The target is a YpoC-like domain-containing protein from Bacillaceae.

Target sequence: MDITVPRELKHPLFFPDVNLKGIGREGEGIFFFPELLYYTEHSGLAPWLNSENEIPKLADKWKRIKDELVSLLKKRNIDIGLQMLKGIEIYFTLLFWSNEKPVQLFEWEKEVKLLDCKPINLVERLGFIVAKYHTYPAFIQLSELFTEQQKHYARKITIEKYKQK

Starting minibinder sequence: MADLSFEEVEEIFVEMLREEGVEDPEEYEELFRELADDPHFRKQMKKMAEFGLKHGILEVEDFLLMLEMFRNQR

Predicted starting complex, target first:
């Protein structure tokens, strides 16, 4: 299927070409595939509304990407950029889905300010990660954001359980 | 694992800065000291140095990028 990247997902790192052609049914190699289908009305599925079941899957994906990144970092002169972009995709997804919202990449700096469940200084920290995504310090910062986001989400879920008593 | 104090991380930074022949090392040393009172800076530098030394992936340029990140938060 052929899809034009919607405004909500326009970002030069994830979608350098906005005209996506020959997309497979499972969206292999496509960043933010659930949001892509949702924003273009090709699917009504909203996995961000099922966050308790989806977020553990994101954590598993991050664990695998993190292990690959550590292996690549040990190999001097290897570009980690692609694996970092995959990690950053998972982080954006974790961040927005923790707030029951689909990912919004266009002017994300403004959008993340509206989120309640997030790490401190997120705009500057995530901005650094995106700008320097091929570097070891960006990997360390990304790893820290994952840890902090998971803690914030866990607290949010615990509080919600007590309110339902 | 390498459980480093922040002061040990600073010593490692200064040694790497001078061994690598970085230009104007005193400017980076001063910036490091200016940020040293920030608990978030201290924690992040420790984590980067500990993980990097454990896996053999720490370079002086990594310190410089982190310094630049924290300077831009000010």
């Amino acid at each position: 299927m052929d899809i034009t990247v919607p405004r909500e997902l326009k970002h030069p790192l994830f979608f350098p070409d906005v005209n996506l052609k020959g997309i497979g049914r499972e969206g292999e190699g496509i960043f933010f595939f659930p949001e892509l289908l949702y924003y273009t009305e090709h699917s009504g599925l909203a996995p961000w509304l099922n966050s308790e079941n989806e977020i553990p899957k994101l954590a598993d994906k991050w664990k695998r990407i993190k292990d690959e990144l550590v292996s690549l970092l040990k190999k001097r002169n290897i570009d980690i950029g692609l694996q970092m972009l995959k990690g950053i995709e998972i982080y954006f997804t974790l961040l927005f889905w923790s707030n029951e919202k689909p990912v919004q990449l266009f002017e994300w700096e403004k959008e993340v300010k509206l989120l309640d469940c997030k790490p401190i200084n997120l705009v500057e920290r995530l901005g650094f990660i995106v700008a320097k995504y091929h570097t070891y310090p960006a990997f360390i910062q990304l790893s820290e954001l994952f840890t902090e986001q998971q803690k914030h989400y866990a607290r949010k879920i615990t509080i919600e359980k007590y309110k339902q008593k | 694992m390498a459980d480093l104090s922040f002061e040990e991380v600073e010593e490692i930074f200064v040694e790497m800065l001078r061994e690598e022949g970085v230009e104007d090392p005193e400017e980076y040393e001063e910036l490091f000291r200016e940020l040293a009172d920030d608990p978030h800076f201290r924690k992040q530098m420790k984590k980067m140095a500990e993980f990097g030394l454990k896996h053999g992936i720490l370079e002086v340029e990594d310190f410089l990028l982190m310094l630049e990140m924290f300077r831009n938060q000010r």

Every structure and binding outcome here comes from prediction, with nothing measured experimentally.

The first candidate mutates the binder from K to Y at position 47 and M to E at 48, and ranks far worse than the start. No reliable pose emerges. In the starting design's helix 3, K47 forms a salt bridge with the target's E144, while M48 rests against its Y136, P137 and I140. Losing the bridge and putting a charge on that nonpolar patch could both be costly.

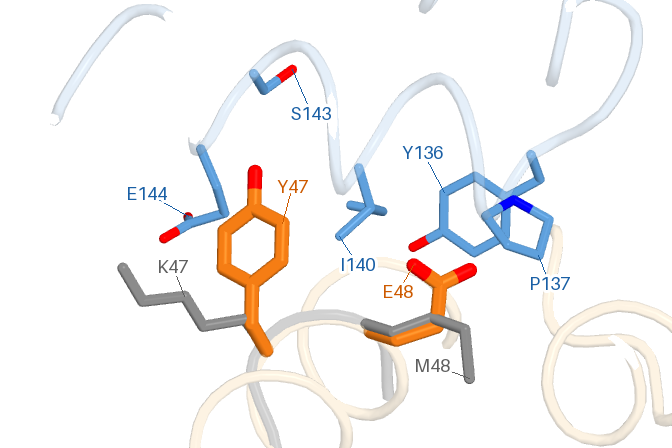
Binder mutations K47Y and M48E are overlaid on the earlier pose near Y136, P137, I140 and E144, with old side chains gray, new ones orange and target residues blue. In every panel, a dashed line is a polar contact in that particular model; the text follows the consensus of the predictions, so the two can differ.

Changing E to L at position 59 and M to Y at 69 leaves predicted affinity about the same, so the start remains the running best. Y69, in helix 4, keeps methionine's contact with the target's F128 but loses Q141. The loop residue L59 only grazes the target's R76.

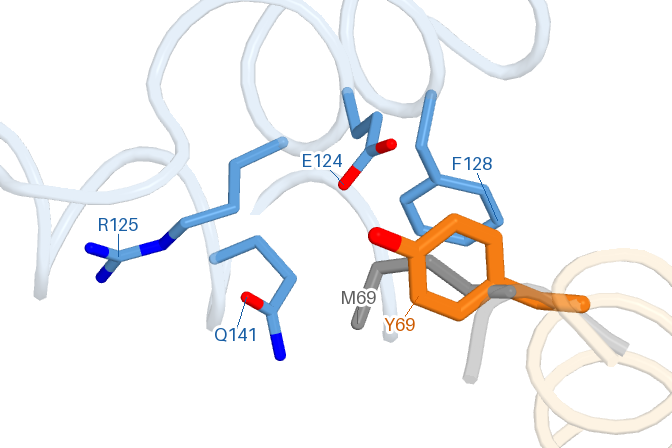
M69Y is shown with target residues F128 and Q141.

With F to L at position 51 and L to M at 65, the ranking again holds level, and neither is kept. F51 lies against the target's V70, Y136, F139 and I140, a patch the smaller leucine only brushes. M65 retains the target's F128, T135 and P137 but loses K132. Both sites seem to accept other hydrophobic residues.

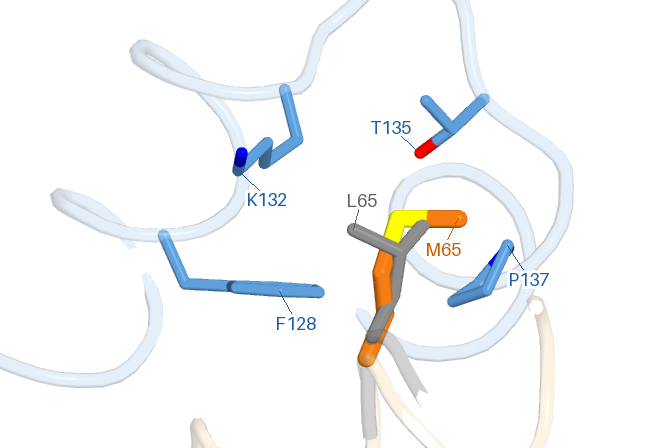
L65M is shown with target residues F128, K132, T135 and P137.

The next candidate combines H to E at position 40, H to D at 55, E to G at 59 and L to E at 65. Predicted affinity is far lower, with no dependable pose. The mutations add negative charge where H40 approached the target's R125, H55 met K74 and L65 covered F128, but their effects cannot be separated.

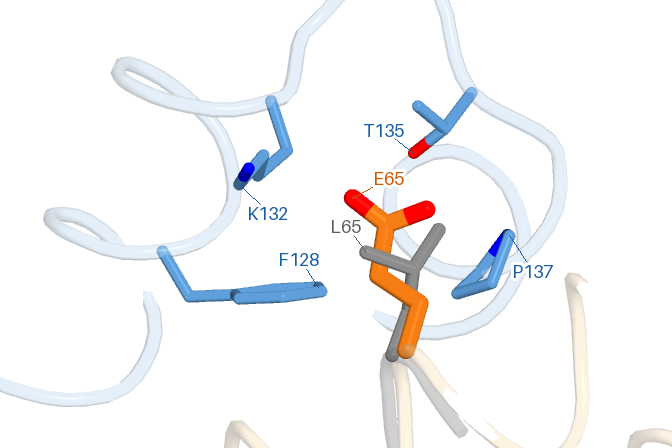
L65E is shown with target residues F128, K132, T135 and P137.

Mutating H to Q at position 40, F to G at 51, I to V at 57 and M to R at 66 is predicted to be very damaging. The model cannot place this binder with confidence. Glycine removes the ring beside the target's Y136 and F139, and arginine brings a charge to where M66 met P137 and Q141; either might contribute.

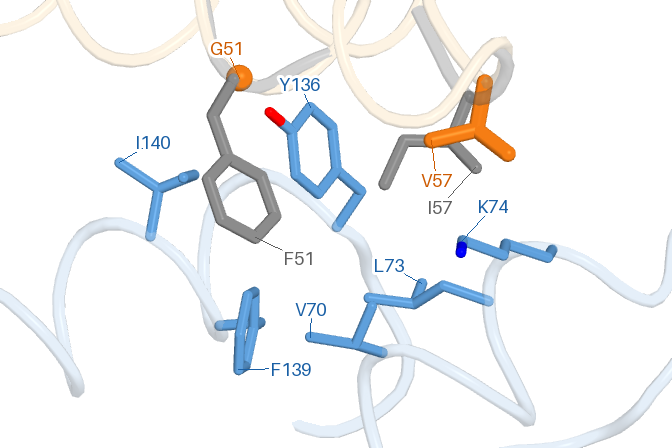
F51G and I57V are overlaid on the earlier pose near target residues V70, L73, Y136 and F139.

A candidate with K to R at position 43 and H to N at 55 is predicted to strengthen binding, and becomes the running best. K43 hardly reached the target's E144, whereas R43 forms salt bridges with E144 and E148, despite the like charge of the target's R125 nearby. N55 keeps histidine's contact with the target's K74 and adds a hydrogen bond. Both polar pairings plausibly help.

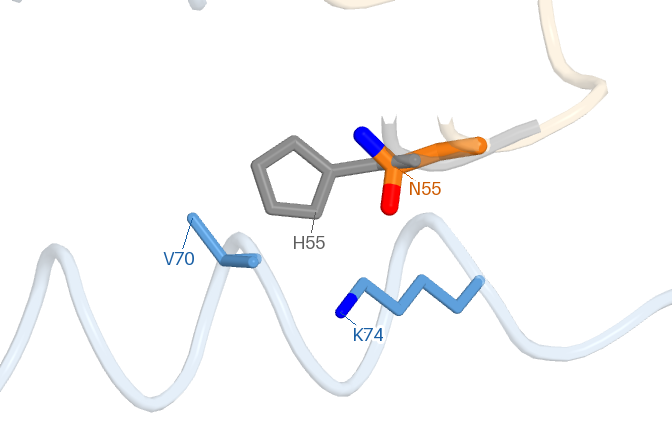
H55N is shown with target residues V70 and K74.

Replacing K with A at position 47 and I with V at 57 ranks worse. V57 preserves the loop's contacts with the target's L73 and Y136, but A47 cannot form the salt bridge to E144. That loss is the more visible explanation, though the smaller valine may also matter.

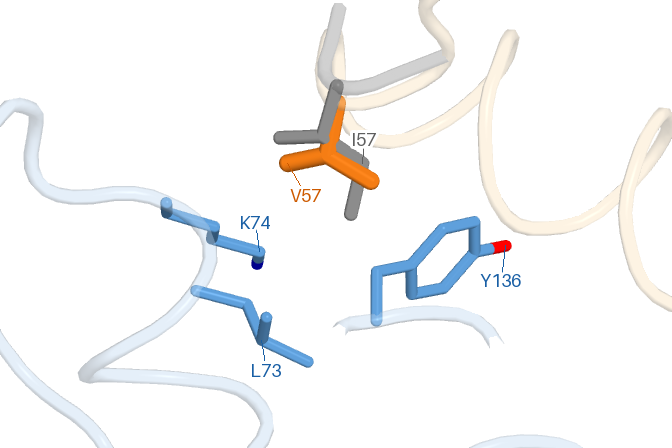
I57V is shown with target residues L73, K74 and Y136.

Next come I to D at position 57, L to I at 58, D to F at 62 and Q to P at 73, which together rank far worse. No trustworthy pose results. Aspartate probably suits the target's L73 and Y136 poorly, phenylalanine may crowd P137, and proline could disturb the end of binder helix 4.

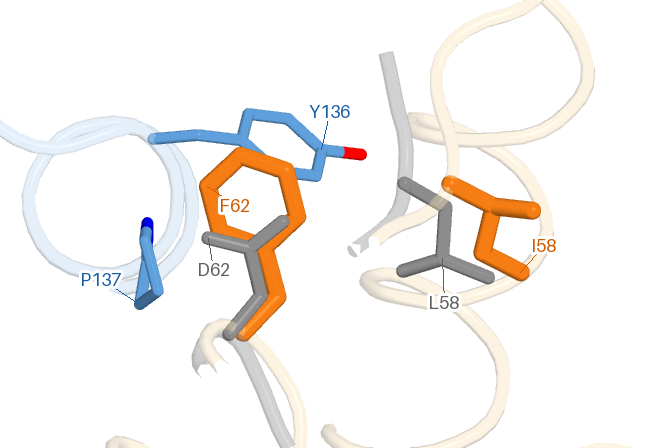
L58I and D62F are overlaid on the earlier pose near target residues Y136 and P137.

With Q to V at position 44, M to F at 69, N to S at 72 and Q to L at 73, the modelled interaction gets stronger, and all four enter the running best. F69 trades the target's Q141 for E124 and R125 while keeping F128. The binder's L73 stays against E124, and S72 makes no lasting contact. Hydrogen bonds from positions 44 and 73 to the target's Q141 and N121 disappear, so added nonpolar contact may outweigh them, though no mutation is isolated.

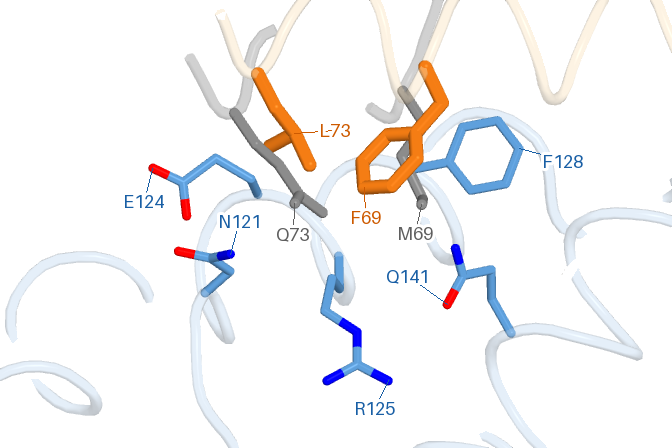
M69F and Q73L are shown with target residues N121, E124, R125 and F128.

Changing K to R at position 47, L to A at 58, L to T at 65 and F to Y at 69 is predicted to weaken binding greatly. R47 forms a salt bridge with the target's E144, but T65 loses K132 and T135, and Y69 loses R125. Thinner coverage around the target's F128 may outweigh the bridge.

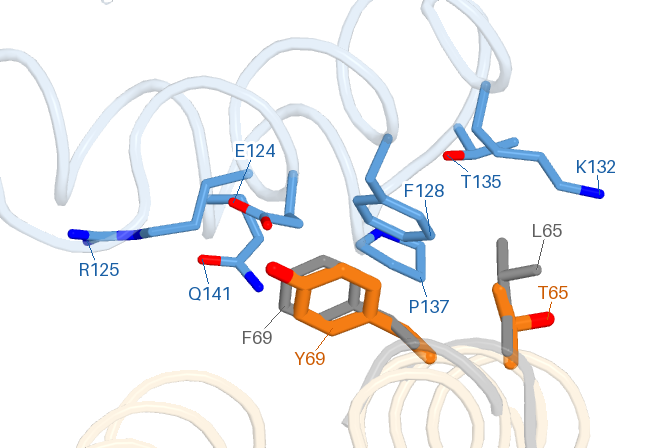
L65T and F69Y are shown with target residues R125, F128, K132 and T135.

Another candidate carries R to E at position 43, M to E at 48, L to I at 58 and D to H at 62. It ranks far worse and has no credible pose. E43 would likely repel the target's E144 and E148, while E48 again puts a charge where methionine covered Y136, P137 and I140.

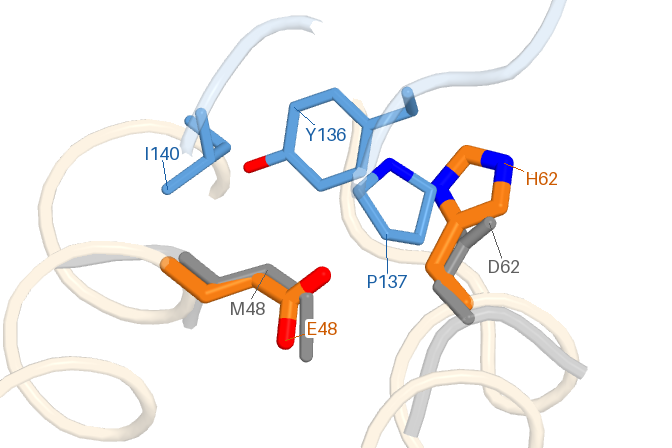
M48E and D62H are shown with target residues Y136, P137 and I140.

For K to L at position 47, L to M at 58, L to Y at 65 and F to L at 70, predicted affinity is much lower. The pose shifts: Y65 keeps the target's F128 and K132 but leaves T135 and P137, M48 also leaves P137, and N55 loses its hydrogen bond to K74. The bulky tyrosine may be displacing the binder.

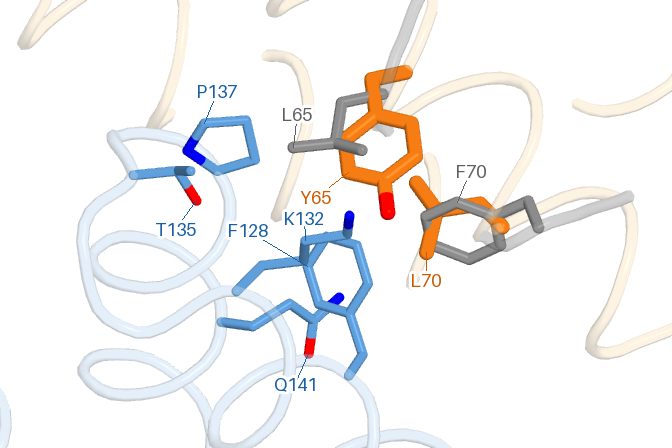
L65Y and F70L are shown with target residues F128, K132, P137 and Q141.

Mutating E to L at position 29, R to K at 43, V to I at 44 and L to E at 65 is predicted to be tolerated, without displacing the running best. K43 still pairs with the target's E144 but loses E148, I44 meets E144, and L29 stays off the interface. E65 retains the target's F128 and P137 and gains a salt bridge to K132, which may offset the cost of its charge.

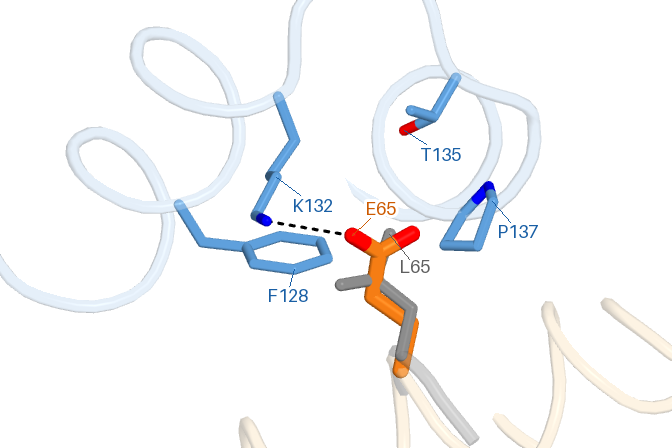
L65E is shown with target residues F128, K132 and P137.

Changing R to S at position 43 and M to R at 66 ranks far worse, leaving the pose uncertain. Serine gives up the salt bridges to the target's E144 and E148. Arginine replaces a methionine nestled against P137, I140 and Q141, where its charge may be hard to accommodate.

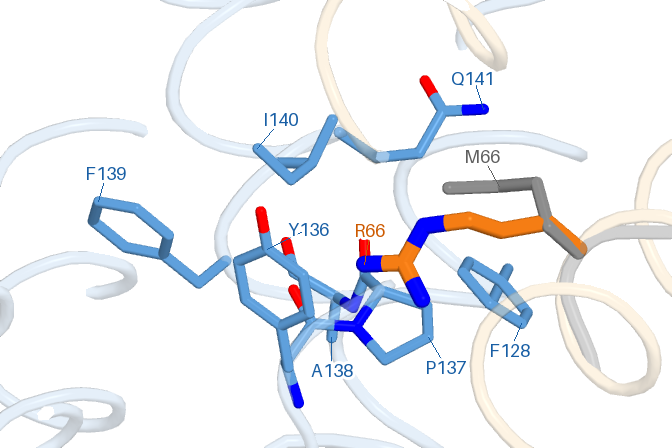
M66R is overlaid on the earlier pose near target residues P137, I140 and Q141.

The modelled interaction gets weaker with M to H at position 48 and D to E at 62. H48 keeps the backbone hydrogen bond to the target's Y136 but loses I140, and the binder's L65 loses K132. E62 meets Y136 and P137 just as aspartate did, so reduced nonpolar contact is a plausible cause.

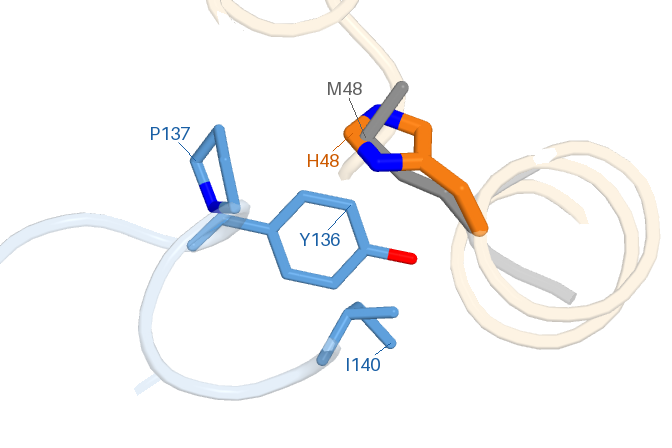
M48H is shown with target residues Y136, P137 and I140.

Pairing F to I at position 51 with L to E at 65 makes little difference to predicted affinity, and the running best stands. I51 keeps the target's Y136 but loses V70 and F139. E65 again bridges to the target's K132, and the binder's G56 gains a backbone hydrogen bond to R76, perhaps compensating.

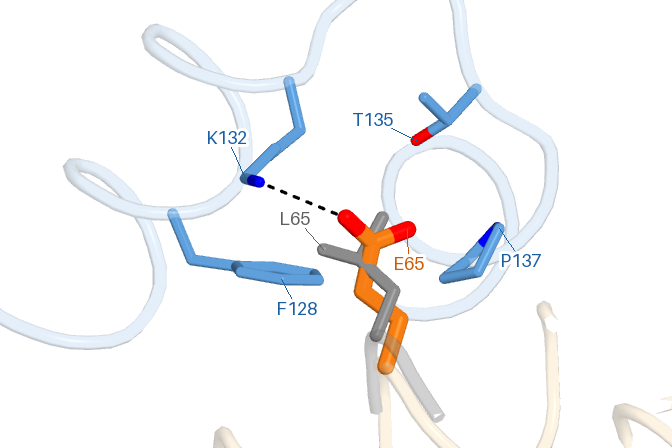
L65E is shown with target residues F128, K132, T135 and P137.

A candidate with M to G at position 48, I to L at 57, F to L at 70 and L to H at 73 ranks far worse. It yields no convincing pose. Glycine is a likely contributor, since it strips away the side chain covering the target's Y136, P137 and I140 and may loosen binder helix 3.

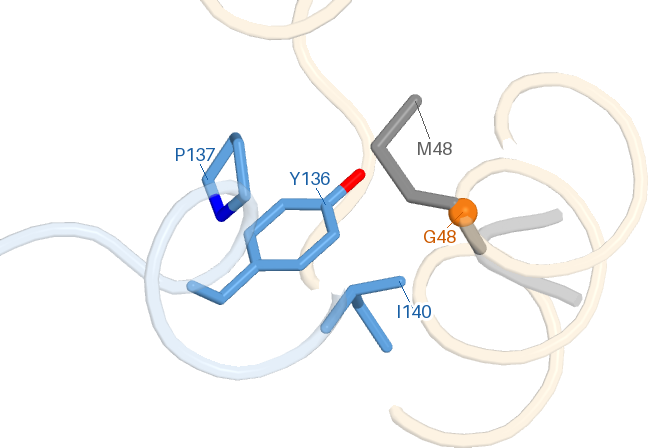
M48G is shown with target residues Y136, P137 and I140.

Changing F to K at position 51 and L to G at 65 is predicted to weaken binding. K51 only skims the target's Y136, F139 and I140, and G65 scarcely reaches F128. Thinning both hydrophobic contacts at once probably explains the decline.

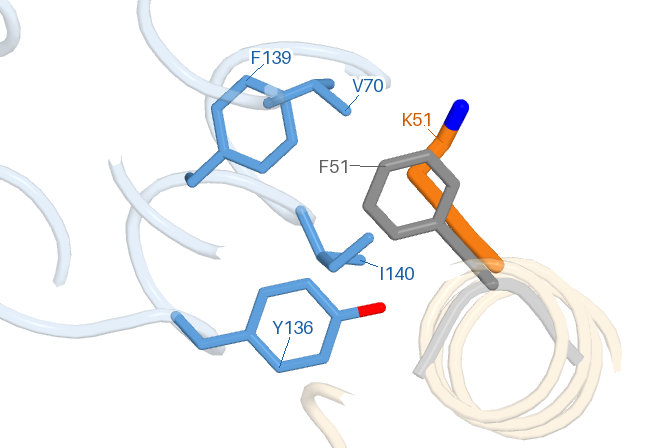
F51K is shown with target residues V70, Y136, F139 and I140.

The overall best design ranks far better than the start and has a confidently predicted interface. It carries K to R at position 43, Q to V at 44, H to N at 55, M to F at 69, N to S at 72 and Q to L at 73.

Final sequence: MADLSFEEVEEIFVEMLREEGVEDPEEYEELFRELADDPHFRRVMKKMAEFGLKNGILEVEDFLLMLEFFRSLR

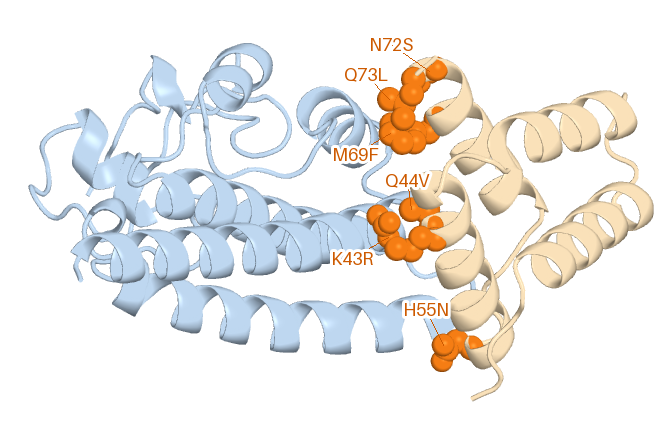
The final complex shows the target in pale blue, the binder in pale orange and the mutated side chains as orange spheres.

The predictions favor a hydrophobic center around the target's Y136, P137 and I140, supplied by the binder's M48, F51, I57 and M66. The backbones of M48 and G52 hydrogen bond to Y136, and D62 rests alongside. Position 51 also tolerates leucine or isoleucine. Beside the target's F128, the predictions favor phenylalanine at binder position 69 and leucine at 65, where methionine, or glutamate paired with the target's K132, is also accepted.

At the edges, the favored binder residues are R43 and K47 facing the target's acidic E144 and E148, and N55 hydrogen bonding to its K74. The predictions argue against charges at binder positions 48 and 66, glycine at 48, 51 or 65, threonine or tyrosine at 65, and removing the positive charge at 43 or 47. These preferences remain inferences, because every candidate changes several residues together.